The starting design was an 88-residue minibinder with two helices joined by a loop, and modelling found no reliable placement for it on its target, shikimate kinase from Rothia. All structures and effects on binding described here were computed, not measured.

Target sequence: MSKAARGQQSDTIPTPAIFAHPRIVAEQASRKNEDLERAPVSEQQHESASFAAITARMARAAHLRHSVASLESEREGVSKEKSEENTLRIHPQQVRELQEEFAERARPVVLIGPMAAGKTYIGTHFARFYGYEFLDADQLIVERYGEVSEIFEIFGEAYFRELERKTIEEVLTSPTYRNTVFSLGGGAPMTDAVADLLRDECVVYILVDVDTVEPRITGNKTRPLLEPNPVERWSEIFEHRQHRYEELAQHTLDARGEKNISVMTAEIQNFVLAFRKEHSHD

Starting design: GDDDEEFEEEMEIMRRLYERRLRQYQRQLAMLAEYIEIVQEQIEEDGYNPEDLDMLRQLEDIYELVARRLIRLQRNWRQYVRAARLFN

Backbone model:
Amino acid sequence: MSKAARGQQSDTIPTPAIFAHPRIVAEQASRKNEDLERAPVSEQQHESASFAAITARMARAAHLRHSVASLESEREGVSKEKSEENTLRIHPQQVRELQEEFAERARPVVLIGPMAAGKTYIGTHFARFYGYEFLDADQLIVERYGEVSEIFEIFGEAYFRELERKTIEEVLTSPTYRNTVFSLGGGAPMTDAVADLLRDECVVYILVDVDTVEPRITGNKTRPLLEPNPVERWSEIFEHRQHRYEELAQHTLDARGEKNISVMTAEIQNFVLAFRKEHSHD
Amino acid sequence: GDDDEEFEEEMEIMRRLYERRLRQYQRQLAMLAEYIEIVQEQIEEDGYNPEDLDMLRQLEDIYELVARRLIRLQRNWRQYVRAARLFN
Repeated sequence: MSKAARGQQSDTIPTPAIFAHPRIVAEQASRKNEDLERAPVSEQQHESASFAAITARMARAAHLRHSVASLESEREGVSKEKSEENTLRIHPQQVRELQEEFAERARPVVLIGPMAAGKTYIGTHFARFYGYEFLDADQLIVERYGEVSEIFEIFGEAYFRELERKTIEEVLTSPTYRNTVFSLGGGAPMTDAVADLLRDECVVYILVDVDTVEPRITGNKTRPLLEPNPVERWSEIFEHRQHRYEELAQHTLDARGEKNISVMTAEIQNFVLAFRKEHSHD
Repeated sequence: GDDDEEFEEEMEIMRRLYERRLRQYQRQLAMLAEYIEIVQEQIEEDGYNPEDLDMLRQLEDIYELVARRLIRLQRNWRQYVRAARLFN
């Protein structure tokens, strides 16, 4: 097996600049924490660095289209002379067919559960085997707005929870994110507005217990919320949150102990197909 | 051990699926880029035409959708490999 597979693939597709804007969050950090009350709810103020770059690119494209339109009379003779002899042309029907080919109809499959439950491992494996895209809410927030610790220090937890809510709402409602497996941070379902968004969605709860997670949290120091006593702290957080996971679950995947990943992902897929059949008119 | 062999076989299956999907997205983006160039030339030749301008917008939207899928696919693969090592 070759480790070089990633290196050959990076040269063919430009990475959108949308993932390079943590500084938008930092520049706004000099403001006092008054945005939510004074600012209207708008895409501009809640837009991640990713969506700001997409919006700017689309605005530039729209400007080009308007500029070309205003020059129509100057080009009329030239375009008629050349358009039919040797030029390939694209017609609206072809673009409509492409839109239907790329159309995503399936709403996200949402994974919830406590820290260290295996949502990323299970979710990524499920996505790969059954043809979904995997999306992590915490990772998306970090890419759009910067590190959680910096957000908390500069803006406070309430602001982070509002960014989290807005990000989740966008993923759940935007056609851009259809056909995804969408993993939420362990605390996100505790926010009432997030719970309201999830009530009718295809939600899978990854059930684990302290015995299952102990090896994952005691030998790994990357989880500062759990210090200094990871097992005791995890259990305390889980006990507080468990009722919300159970409330929102449309399906509970029992991942306690050691379970076969192929069996677990097949169980999720069987549930998703049944869920979508019952909600096919949505 | 024996579990290591099963793990490596699952990783290889997942790698092949990843590489197949990656190449699919790369081909889709190349085709969409070509369509965008053709429509841009149509706009320059035809001048104002609402349908051509709408086509350009629609093609760029599809391009961005597939580009996001590719970036997420690559990111998810790296996360999968990392997570698989933690569970095995």

Each design was made from, and compared with, the best one so far, called the reference. Residues belong to the binder unless assigned to the target.

## Design 1: p.Tyr48Val/p.Leu73Lys

Loop residue Tyr48 became smaller, and Leu73 in helix 2 became charged; neither had assignable contacts. Predicted binding was unchanged, and the starting design remained the reference. The binder's placement stayed uncertain.

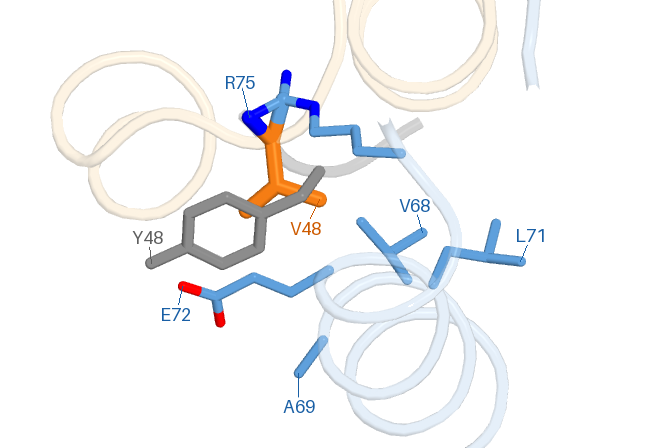
The p.Tyr48Val site with target Val68, Leu71 and Glu72, showing the old side chain in gray, the new in orange and target residues in blue. Dashes in these pictures mark polar contacts in a single prediction; a bond that most other predictions lack is treated as absent in the text.

## Design 2: p.Glu10Ala/p.Gln26Asp/p.Leu73Gln

Helix 1 lost one acidic group and gained another, while Leu73 became polar, all at sites without defined partners. The combination was predicted to be neutral and was dropped. Again, no dependable interface emerged.

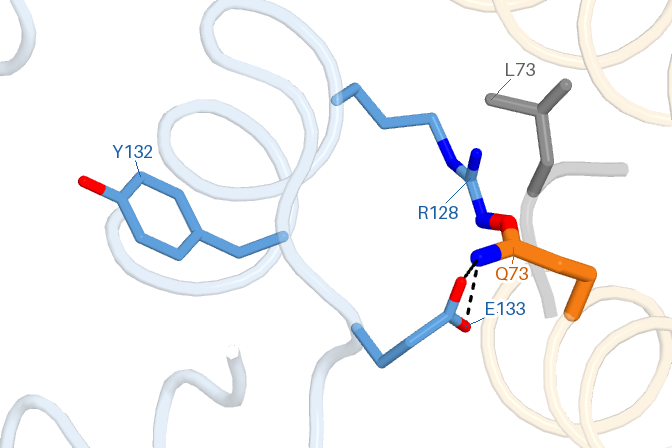
The p.Leu73Gln site with target Arg128, Tyr132 and Glu133.

## Design 3: p.Ala83Asp/p.Phe87His

Two nonpolar residues near the end of helix 2, neither with established contacts, became polar. No change in affinity was expected, and the reference stood. The binder still lacked a settled position.

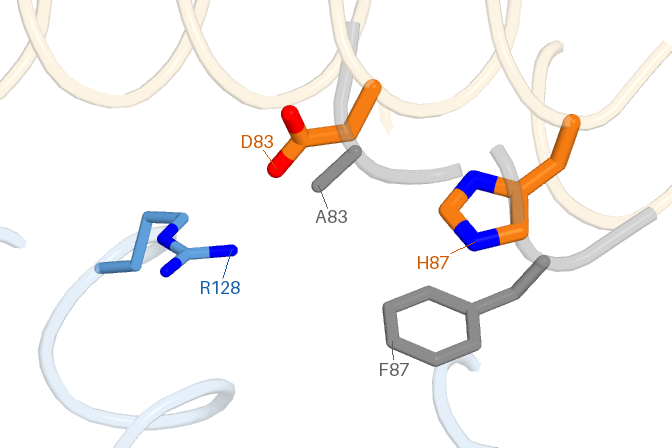
The p.Ala83Asp/p.Phe87His sites with target Arg128, the old binder overlaid on the new pose.

## Design 4: p.Glu19Gln

Glu19 in helix 1, which had no assignable partner, became its neutral amide counterpart. Predicted binding was improved, making this the reference. The binder now adopted a defined pose, although Gln19 made no persistent target contact. Removing a negative charge may have helped indirectly.

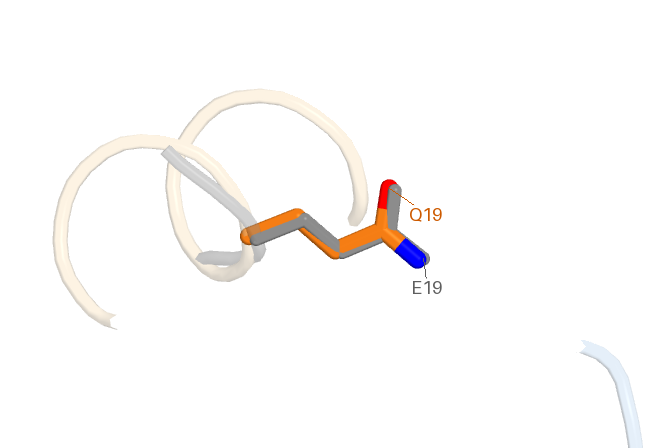
The p.Glu19Gln site, the old binder overlaid on the new pose, with no target residue near enough to draw.

## Design 5: p.Arg72Asn/p.Arg78Trp

Two helix 2 arginines were replaced: Arg72, which formed a salt bridge with target Glu133, and Arg78, which had no lasting partner. The pair was predicted to be deleterious and was discarded. The binder could no longer be placed reliably. Losing the salt bridge was a plausible cause, but the bulky tryptophan could also have contributed.

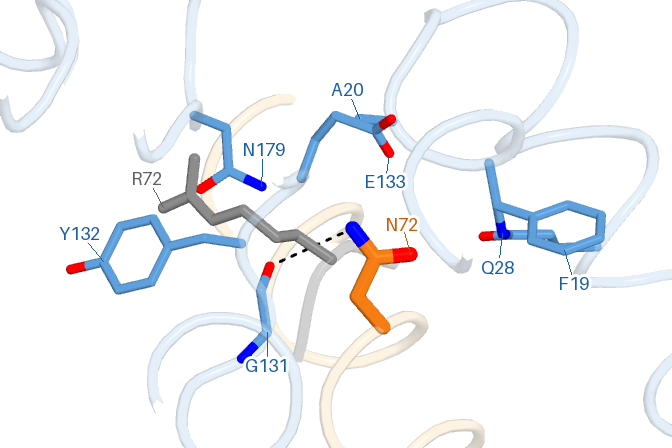
The p.Arg72Asn site with target Gly131, Tyr132 and Glu133.

## Design 6: p.Arg20Ala/p.Glu34Arg/p.Gln79Met

These mutations replaced Arg20 and Glu34 in helix 1 and Gln79 in helix 2, none of which consistently touched the target. They were expected to enhance affinity, and all were carried forward. Met79 lay against target Thr120, and the binder shifted, separating Arg68 from target Phe19. Methionine's flexible, nonpolar chain may have suited the threonine methyl group, although its effect was not separated from the two charge changes.

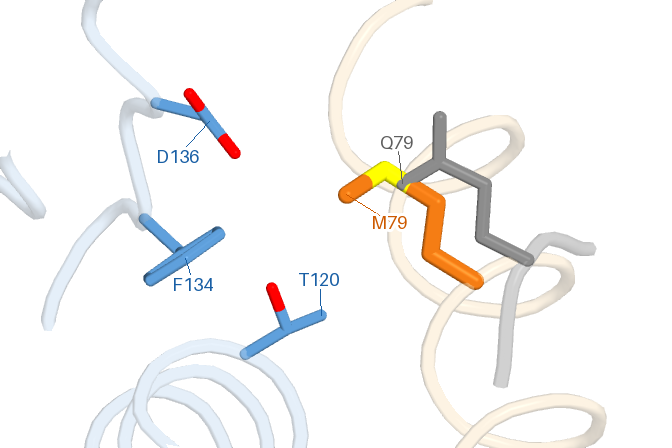
The p.Gln79Met site with target Thr120, Phe134 and Asp136, the old binder overlaid on the new pose.

## Design 7: p.Tyr63Pro/p.Glu64Gln

In helix 2, Tyr63 had rested on target Leu64, and Glu64 had formed a salt bridge with target Arg60. Replacing both greatly reduced predicted binding, so the reference was kept. The defined pose was lost. Proline lacks a backbone amide hydrogen and probably disrupted the helix, while glutamine could not preserve the charge pair.

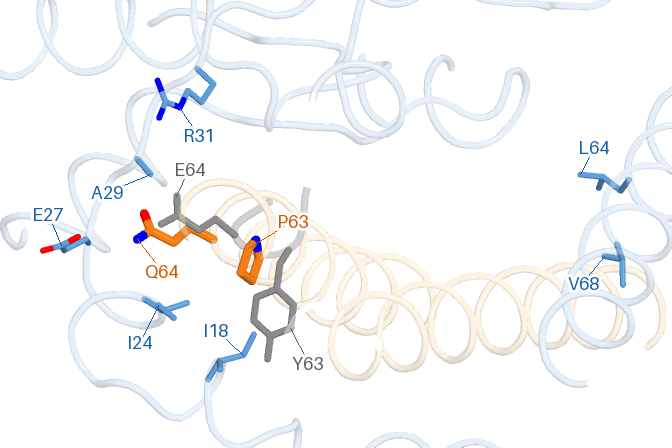
The p.Tyr63Pro/p.Glu64Gln sites with target Ile24, Arg31, Leu64 and Val68.

## Design 8: p.Ile71Val

Ile71 in helix 2, which had no regular target contact, was shortened by one carbon. The mutation was predicted to be neutral and was not retained. Val71 grazed target Ile54, and a shift brought Met14 against target Phe129, apparently with little net effect.

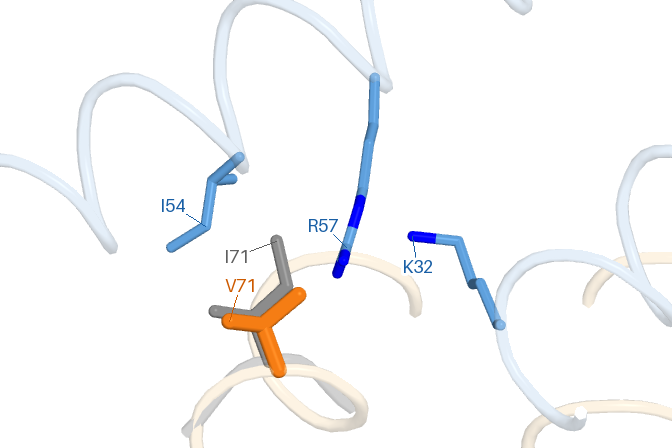
The p.Ile71Val site with target Lys32, Ile54 and Arg57, the old binder overlaid on the new pose.

## Design 9: p.Gln42Phe/p.Leu53Trp

Aromatic residues replaced Gln42 in helix 1, which touched target Arg89 and hydrogen-bonded to the backbone of target Ile90, and Leu53 in helix 2, which had no stable partner. Predicted binding was unchanged, as was the reference. Phe42 met target Leu88 and Arg89, and Trp53 met target Phe51. In the shifted pose, Arg21 paired with target Glu133 and Tyr80 hydrogen-bonded to target His125. These gains may only have offset the lost backbone hydrogen bond.

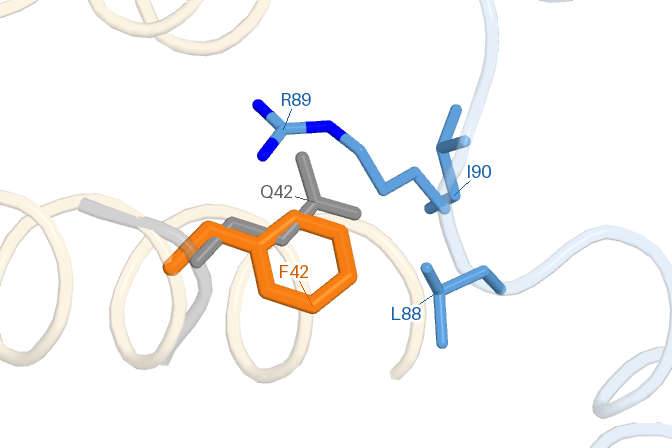
The p.Gln42Phe site with target Leu88, Arg89 and Ile90, the old binder overlaid on the new pose.

## Design 10: p.Gln24Glu

Gln24 in helix 1, which lay against target Phe19, became acidic. The mutation was predicted to be beneficial and entered the reference. Glu24 touched target Ile24, and the binder moved, setting Tyr63, Glu64 and Ala67 against target Arg57, Met58 and Ile54, respectively, while Leu17 left target Arg128. Since Glu24 formed no salt bridge, the benefit may have come from the reseating of helix 2.

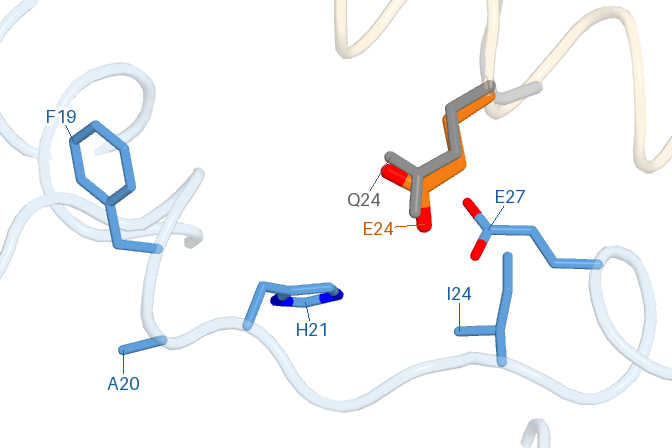
The p.Gln24Glu site with target Phe19, His21 and Ile24.

## Design 11: p.Glu60Gln/p.Arg69Lys/p.Ile71Val

Three conservative mutations altered helix 2. Glu60 had touched target Ala61 and formed a salt bridge with target Arg65, Arg69 had formed another with target Glu133, and Ile71 had contacted target Phe51. The set was expected to reduce affinity and was discarded. Gln60 and Val71 lost steady contact, and Lys69 touched target Glu133 without a salt bridge. The binder shifted, restoring Leu17 to target Arg128 but detaching Gln40, Ile43 and Leu53 from target Leu64, Val68 and Arg65. The two lost charge pairs were a likely cause, though neither was tested alone.

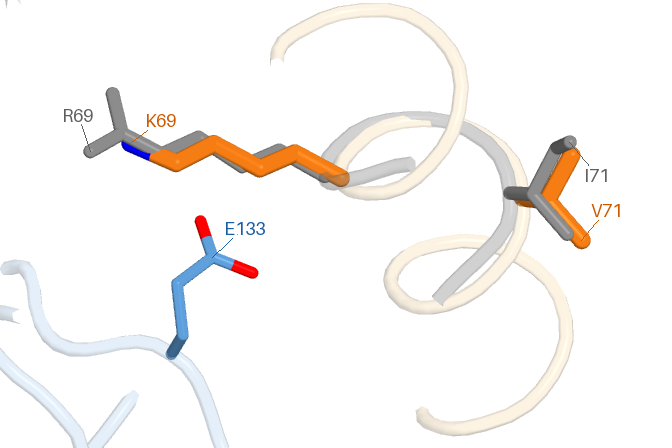
The p.Arg69Lys/p.Ile71Val sites with target Glu133, the old binder overlaid on the new pose.

## Design 12: p.Ile62Leu/p.Leu73Asn

Before these helix 2 mutations, Ile62 sat against target Leu98, Gln99 and Phe102, and Leu73 against target Arg128. Predicted binding was improved, and both mutations were kept. Leu62 retained the same partners, whereas Asn73 hydrogen-bonded to target Arg128. As the pose adjusted, Glu10 switched its hydrogen bond from target Ser262 to Tyr121, and Tyr18 reached target Arg128 and hydrogen-bonded to the backbone of target Thr124. Arg21 and Ile43 left target Gly131 and Val68. An amide oxygen plausibly suited the arginine better than leucine did, but the reshaping at position 62 may also have mattered.

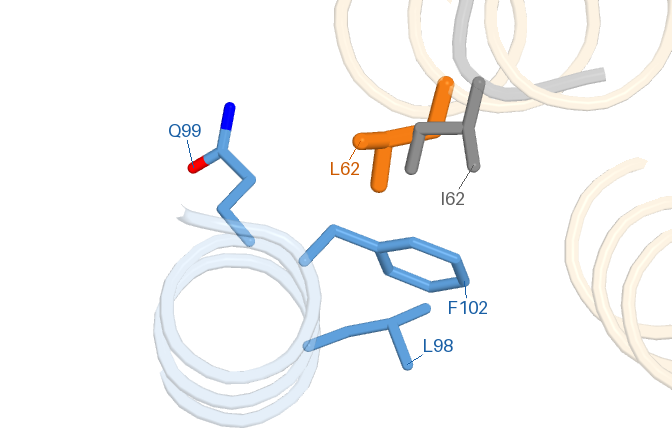
The p.Ile62Leu site with target Leu98, Gln99 and Phe102.

## Design 13: p.Phe87Val

Valine replaced Phe87, whose ring touched target Gly118, Tyr121 and Arg216 from the end of helix 2. Expected affinity stayed about the same, and the mutation was not adopted. Val87 still reached target Tyr121 and Arg216, suggesting that the ring was dispensable. A shift separated Leu29, Asp61 and Leu70 from target Ile54, Arg65 and Phe51 without evident cost.

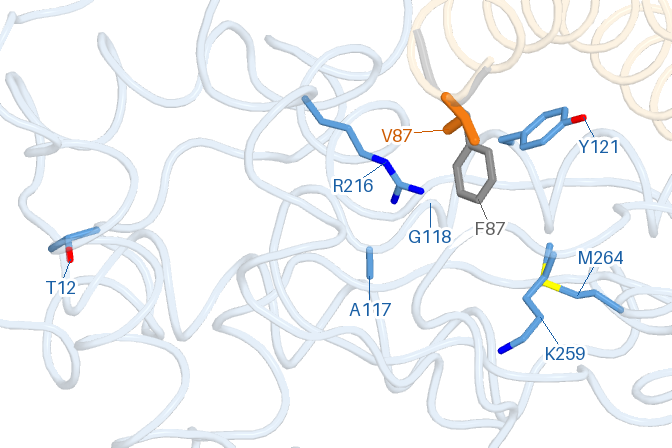
The p.Phe87Val site with target Gly118, Tyr121 and Arg216.

## Design 14: p.Ile71Val

Ile71, now resting on target Phe51, was again shortened alone. The effect was predicted to be neutral, and isoleucine stayed. Val71 had no lasting contact, and the binder moved, parting Asp61 from target Arg65 and Leu70 from target Phe51 and Ile54. This tolerance suggested that the other two mutations mattered more in design 11.

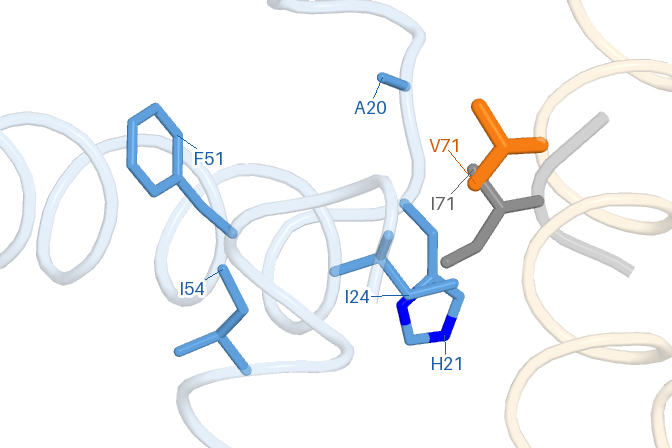
The p.Ile71Val site with target Ile24, Phe51 and Ile54.

## Design 15: p.Leu62Thr

Leu62, seated against target Leu98, Gln99 and Phe102, became smaller and polar. Predicted binding was unchanged, so leucine was retained. Thr62 lost target Leu98 but kept target Phe102 and hydrogen-bonded to target Gln99, perhaps compensating for the reduced nonpolar contact.

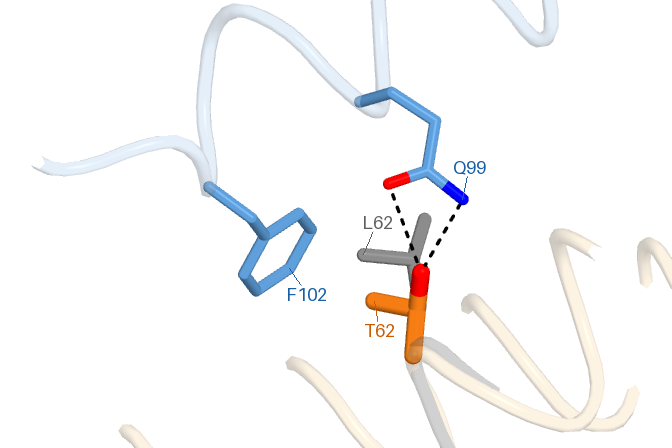
The p.Leu62Thr site with target Gln99 and Phe102, the old binder overlaid on the new pose.

## The final design and the target's preferences

Design 12 was the best overall, with a confidently modelled interface and predicted binding far better than at the start. It carried p.Glu19Gln/p.Arg20Ala/p.Gln24Glu/p.Glu34Arg/p.Ile62Leu/p.Leu73Asn/p.Gln79Met.

Final design: GDDDEEFEEEMEIMRRLYQARLREYQRQLAMLARYIEIVQEQIEEDGYNPEDLDMLRQLEDLYELVARRLIRNQRNWRMYVRAARLFN

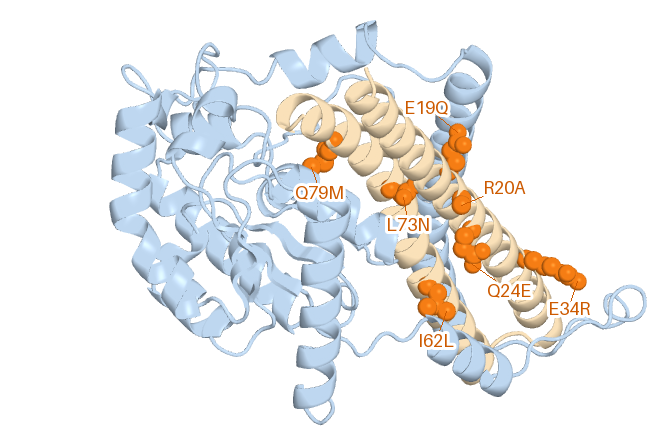
The final complex, with the target pale blue, the binder pale orange and side chains that differ from the start as orange spheres.

The predictions favored a binder that covered three target patches with largely nonpolar side chains. Met31, Tyr35, Ile38, Met55 and Leu62 covered the target surface from Leu88 to Phe102. Leu29, Ala67, Leu70 and Ile71 met target Phe51, Ile54 and Met58. Met79, Tyr80, Ala83 and Phe87 gathered around target Thr120 and Tyr121.

Around these patches, the favored design offered complementary polar groups: acidic Glu45 and Asp46 for target Arg89, acidic Glu60 and Asp61 for target Arg57 and Arg65, basic Arg72 and Arg75 for target Glu143, Arg69 beside target Glu133, and Asn73 for target Arg128. Most were never varied individually. Gln19 and Glu24 were each favored as single mutations, apparently through indirect effects.

Smaller residues were tolerated at positions 62, 71 and 87, and added aromatic bulk at 42 and 53 brought no predicted gain. The predictions disfavored combinations that put proline into helix 2 or disrupted the salt bridges made from positions 60, 64, 69 and 72.